# Editing a minibinder against RhaR, one residue at a time

The starting design was a 67-residue minibinder directed at RhaR, an HTH-type transcriptional activator from Hyphomicrobiales.

Target sequence: MLSQFAPAPSGVMMVSRHVEAGVHRLPRAPHHRIMVHASAATRSYCNQAGRYFVRRAGDIDLVPAGEEGGFEAETPFDTMEIVLPSALMERVAAELGGKARTSRFDTRHLLRDQRIEHLARALQSDLDAGASSGPLFAESIGAALAVRLLGLDGPDLVRANRLSDAQLKRVLEHVEAALHEPLSIDRLSRVAGASSSHLRTWFKAAMGVTLHRYVLRRRVERARVLLRRGDLSTSEVAALTGFAHQSHLAHWMRRETGQTPRDLRRARPPKARRAEPDSGDAL

Starting design: MNFAEVFVVDIPFDPNQRVPEIAHYRDYKFVFSARGRNLYAEVYRNDGEFVLSAEARSKDELRRKLS

Predicted starting complex, target first:
Amino acid sequence: MLSQFAPAPSGVMMVSRHVEAGVHRLPRAPHHRIMVHASAATRSYCNQAGRYFVRRAGDIDLVPAGEEGGFEAETPFDTMEIVLPSALMERVAAELGGKARTSRFDTRHLLRDQRIEHLARALQSDLDAGASSGPLFAESIGAALAVRLLGLDGPDLVRANRLSDAQLKRVLEHVEAALHEPLSIDRLSRVAGASSSHLRTWFKAAMGVTLHRYVLRRRVERARVLLRRGDLSTSEVAALTGFAHQSHLAHWMRRETGQTPRDLRRARPPKARRAEPDSGDAL
Amino acid sequence: MNFAEVFVVDIPFDPNQRVPEIAHYRDYKFVFSARGRNLYAEVYRNDGEFVLSAEARSKDELRRKLS
Repeated sequence: MLSQFAPAPSGVMMVSRHVEAGVHRLPRAPHHRIMVHASAATRSYCNQAGRYFVRRAGDIDLVPAGEEGGFEAETPFDTMEIVLPSALMERVAAELGGKARTSRFDTRHLLRDQRIEHLARALQSDLDAGASSGPLFAESIGAALAVRLLGLDGPDLVRANRLSDAQLKRVLEHVEAALHEPLSIDRLSRVAGASSSHLRTWFKAAMGVTLHRYVLRRRVERARVLLRRGDLSTSEVAALTGFAHQSHLAHWMRRETGQTPRDLRRARPPKARRAEPDSGDAL
Repeated sequence: MNFAEVFVVDIPFDPNQRVPEIAHYRDYKFVFSARGRNLYAEVYRNDGEFVLSAEARSKDELRRKLS
């Protein structure tokens, strides 16, 4: 019967993983996953978030049931994965009553949380010692983890150690949509649902660059695409990509890419082969 | 226990990976590896006592042998 269902686990599981460098998928699952980085720092590109992360020992990723991901790791790394059944989360949410409004939590990257780290280490220690109390300790740790996960956005927390994946996604999408406009920190803070101070700090932590530098990079890249098409003047491209004037665009393009707008207008684009109609377009 | 229940978690069995993946579930520890075209599972109690092992050419065959 197992092959005809996507069965949910009935209990807490801990999985120790060694992940090689390269492309990996994290398939959708009916259970929640807590992943604790357990080795030297590694840099990876996260397909779900559309950006790079640098994970260090003790950094936590949260992947709710039904979510998927994919990433490309630059170096091998180790993780400790704790599997929480959805039924456990539902039972804990019910026990919390009106204090928990849902049995779900948000996807998170690079979370630093002492309670989750301490609980994960306690579970590992019990398993390393042979789990003499049977599965009861693991189930008890799982319940405590569930309580913590449901409380991450509570009023007693230090306001989010990091931007949630949803908050960051909203900021990135808004930046992309509004590159041609002035992008104020006040507007982006409203989009993120965070204070301006929090946004600046945790954007840099999440993305590895300041918000300002990120916006410049996106503006330069869009300008590169428009200049290579060759049907717009440099002045028109500057206006369409949010630069004050063409010399402003030229300055930043040279700094970011080593090329000038004149270089790109004179260059003939290579013939594109990615548009092969057979298999590459069926993503 | 039906040991195949552990496969609710995806185990990739990457033949290039030399470090086994280890799962703890209920009273058991599972050690998964791949060598050549074969997939391996070893099952221990959490205290280290060997229970069984299985070898297969596919995940489905391995799952059946662990059932």

The binder's first strand lay alongside a target strand, with backbone hydrogen bonds joining binder I22 and H24 to target S16 and M14. Its first helix and the following loop covered target P7, P9, M13 and V15, and reached R17 and H18. All structures and binding changes described here are computational predictions, not observations.

## 1. Candidate A23->G

As a result of A23->G, predicted affinity fell sharply. In the binder's first strand, A23 had rested against target V15, whereas the glycine variant could not be placed reliably. Removing the methyl group probably cost a hydrophobic contact and loosened the backbone between the residues that pair with the target.

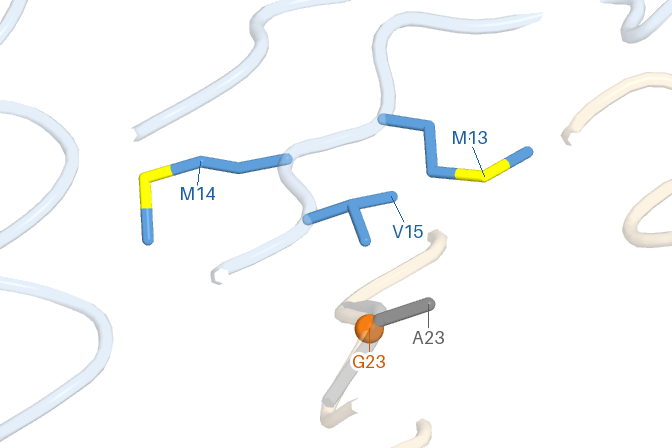
A23->G near target M13, M14 and V15, with the old side chain in gray, the new in orange and target residues in blue. Throughout, dashed lines are the polar contacts of just the one model drawn; the discussion ignores those that don't recur across predictions.

## 2. Candidate D27->V

The thing to know about D27->V is that it greatly weakened the modelled interaction. Binder D27, in a loop, had only grazed target G134 and P135, yet with valine no dependable pose emerged. Such light contact does not explain the loss; aspartate, which suits turns better than valine, may have shaped the loop.

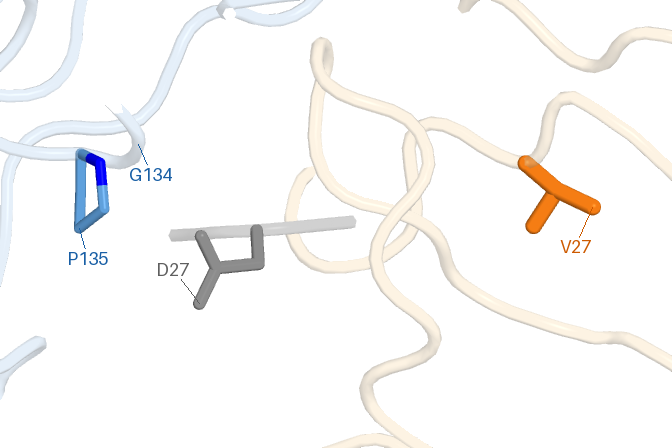
D27->V beside target G134 and P135, with the variant overlaid on the earlier pose.

## 3. Candidate Y25->E

All told, the Y25->E variant was predicted to bind far more weakly. Binder Y25, in the first strand, had hydrogen-bonded to target S10, including its backbone, and lain against G11 and M13. Glutamate left the binding arrangement uncertain, plausibly because a charged group is a poor substitute for a ring on this largely nonpolar patch.

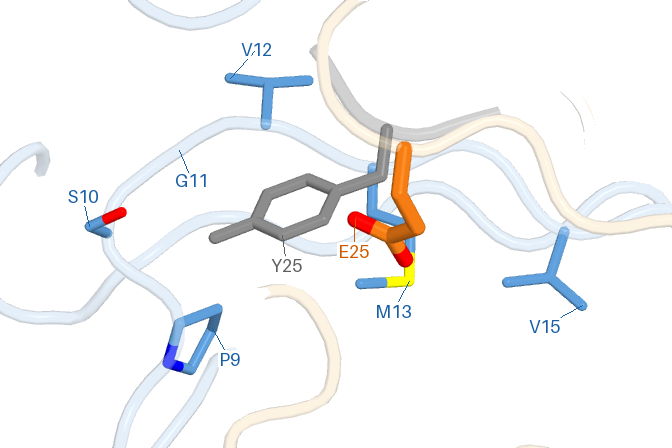
Y25->E near target S10, G11 and M13, with the variant overlaid on the earlier pose.

## 4. Candidate Y25->L

Y25->L seemed to leave predicted affinity about intact. Leucine gave up the hydrogen bonds to target S10 but still touched G11 and M13. Meanwhile, binder E5 bonded to S10, and V8 replaced V6 against target M13. Tyrosine's hydrogen bonds thus appeared dispensable when suitable packing remained. With no clear gain, the working design kept Y25.

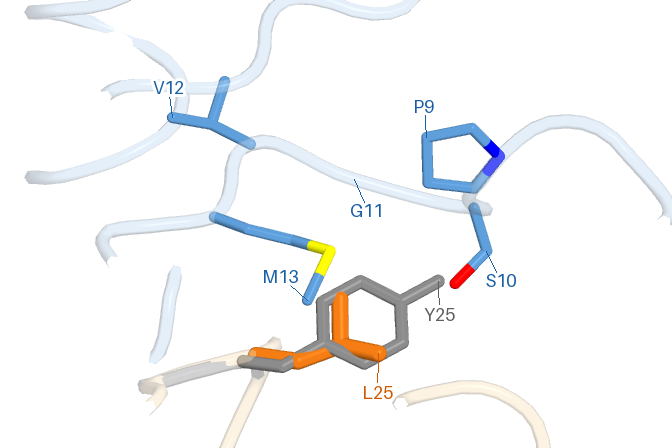
Y25->L beside target S10, G11 and M13.

## 5. Candidate Y25->I

As a result of Y25->I, computed affinity dropped steeply. Tyrosine's contacts with target S10, G11 and M13 gave way to a complex with no trustworthy pose. Isoleucine is about as large and hydrophobic as leucine but branches next to the backbone, so shape probably mattered here.

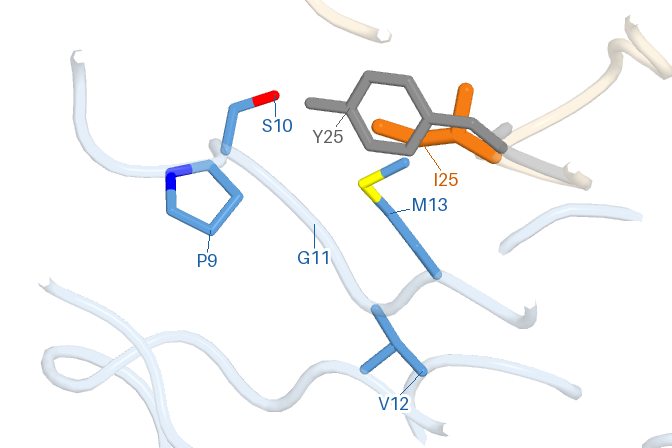
Y25->I near target S10, G11 and M13.

## 6. Candidate I22->L

The thing to know about I22->L is that it severely weakened the predicted interaction. Leucine kept this strand position's backbone bond to target S16. Elsewhere, binder E21 lost its packing against target R17, and binder N46 shifted from target A131 to S132. These small changes hardly account for the drop, although isoleucine's stronger preference for strands may have steadied the paired edge.

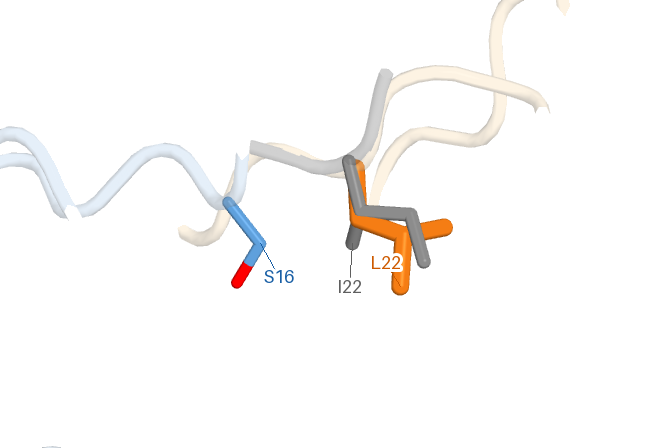
I22->L beside target S16.

## 7. Candidate E21->T

All told, the E21->T variant was predicted to bind more strongly. Binder E21, in the first strand, had leaned on target R17 and formed a salt bridge with it; threonine merely brushed V15, S16 and R17. Contacts therefore do not explain the gain. Threonine favors strands, and this may have outweighed an exposed salt bridge that competes with water. The edit entered the working design.

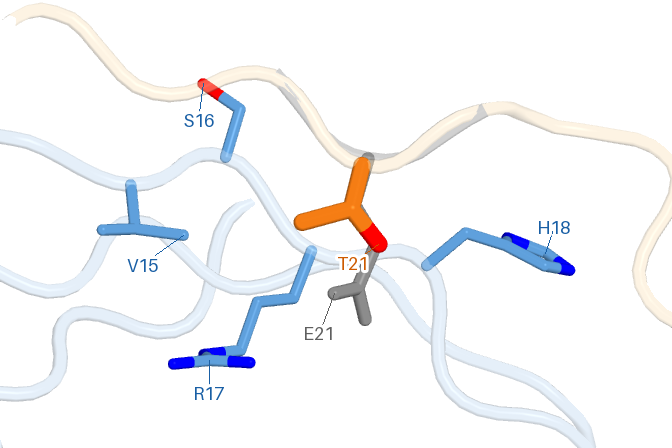
E21->T beside target V15, S16 and R17.

## 8. Candidate Q17->K

Q17->K seemed to diminish predicted affinity relative to the new working design. Binder Q17, in the loop before the first strand, had touched target H18 and hydrogen-bonded to its backbone. Lysine kept only the touch. Binder P12 gained contact with target R17, but binder D14 came close to the similarly charged target E20. The lost bond and the repulsion may both have contributed.

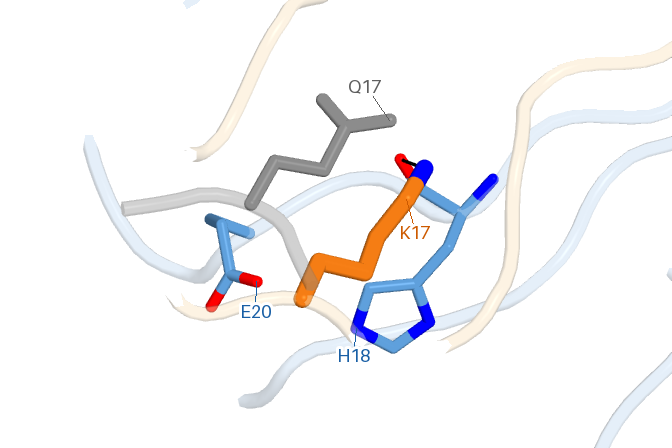
Q17->K near target H18 and E20.

## 9. Candidate Y25->W

As a result of Y25->W, modelled affinity decreased. Tryptophan held on to target M13 but lost tyrosine's contact with G11 and its bonds to S10. Again, binder P12 met target R17 and binder D14 approached target E20. Since leucine had managed without those bonds, the likelier problem was a bulky ring fitting poorly near G11.

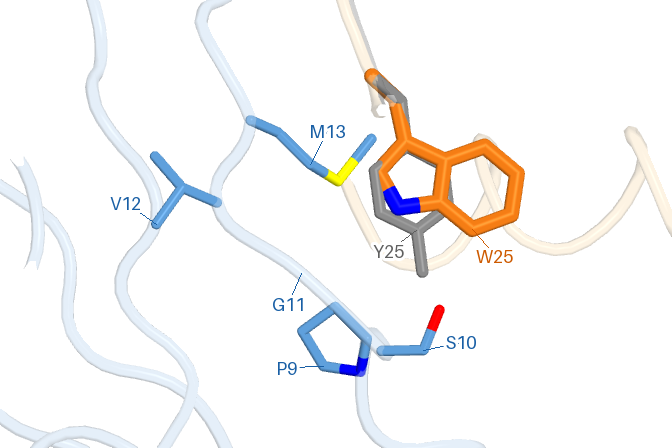
Y25->W near target S10, G11 and M13.

## 10. Candidate F13->E

The thing to know about F13->E is that it strengthened the predicted interaction. Neither residue at this binder loop position made lasting contact with the target, so the effect was presumably indirect. The first helix settled differently: binder A4 and E5 took over from V8 against target P7, and E5 also met P9. Binder Y25 lost a hydrogen bond to target S10. Trading a hydrophobic ring for a water-friendly side chain may have altered the loop and the helix attached to it. The edit joined E21->T in the working design.

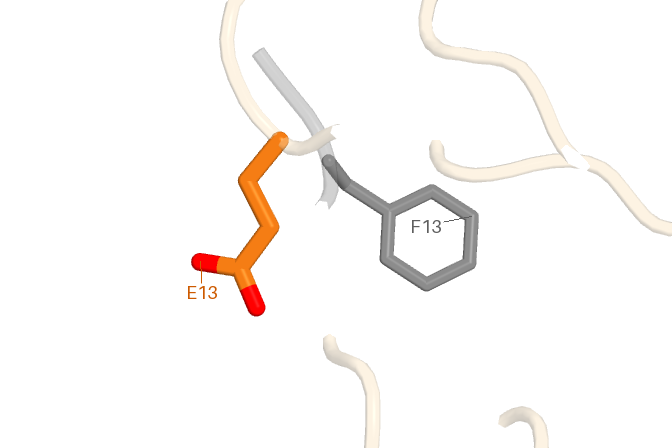
F13->E, with no target residue near enough to be drawn.

## 11. Candidate N38->D

All told, the N38->D variant was expected to bind about as well as the working design. This position in the binder's third strand had no stable target contact before or after, which probably explains why the added charge mattered little. N38 stayed.

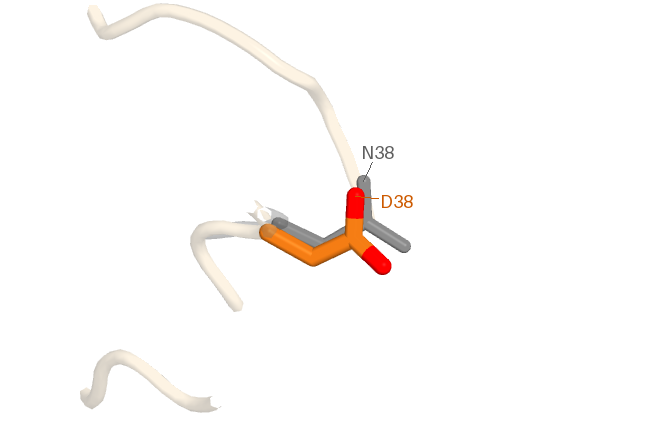
N38->D, with no target residue within drawing range.

## 12. Candidate V8->T

V8->T seemed to leave computed affinity essentially unchanged. In the binder's first helix, threonine sat against target P9 and H31 just as valine had. The two have nearly the same shape, suggesting that this spot tolerated a hydroxyl if the fit was preserved. The working design retained V8.

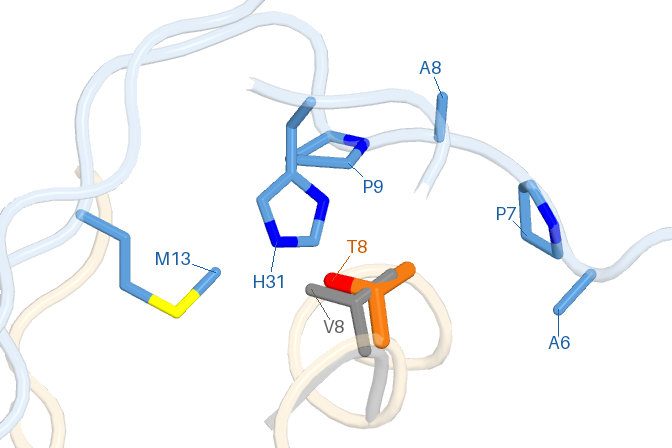
V8->T beside target P9 and H31.

## 13. Candidate T21->D

As a result of T21->D, predicted affinity declined markedly. Where threonine had skimmed target V15, S16 and R17, aspartate pressed against R17 and restored a salt bridge. Binder V8 gained contact with target A8, and Y25 regained a bond to S10. However, binder A4 left target P7, while E5 lost P9 and its bond to the S10 backbone. Aspartate is a poor strand former, and both acidic residues trailed threonine here, suggesting that strand geometry counted for more than charge pairing. T21 stayed.

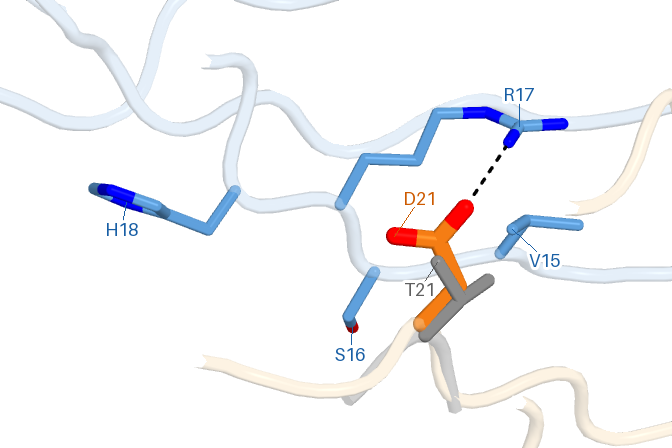
T21->D near target V15, S16 and R17.

## 14. Candidate D10->A

The thing to know about D10->A is that it weakened the modelled interaction. In the loop after the first helix, binder D10 had made a backbone hydrogen bond to target R17; alanine only lightly touched V15 and R17. Binder V9 took over that bond and met target P9, V8 moved from P9 to A6, and E5 lost its bonds to target S10. Aspartate may have been keeping loop and helix aligned, so the edit was not adopted.

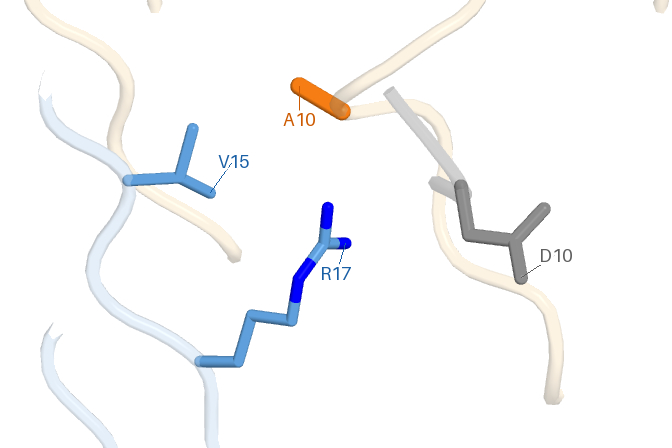
D10->A near target V15 and R17, with the previous binder overlaid on the new pose.

## What this target wants from a binder

The best design carried E21->T + F13->E. It was predicted to bind far better than the starting design, with a confidently modelled interface.

Final design: MNFAEVFVVDIPEDPNQRVPTIAHYRDYKFVFSARGRNLYAEVYRNDGEFVLSAEARSKDELRRKLS

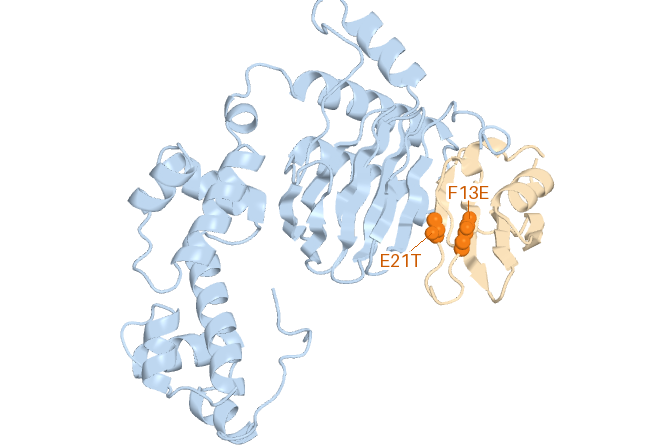
The final complex, with the target in pale blue, the binder in pale orange and the side chains changed by E21->T + F13->E as orange spheres.

The predictions favor a well-formed binder strand pairing through I22 and H24 with target S16 and M14. Along it, they favor threonine over an acidic residue at 21, isoleucine over leucine at 22 and alanine over glycine at 23. Position 25 suits tyrosine or leucine against target G11 and M13, while glutamate, isoleucine and tryptophan are best avoided.

Beside the strand, the modelled interface relies on binder A4, E5, V6, V8 and V9 covering target P7, P9, M13 and V15, with valine or threonine acceptable at 8. In the loops, the predictions favor keeping D10 by target R17, Q17 bonded to the H18 backbone and D27 beside P135. They also prefer glutamate to phenylalanine at binder position 13, despite its lack of steady contact. Above all, they argue against adding a salt bridge to target R17 at the likely expense of the strand's shape.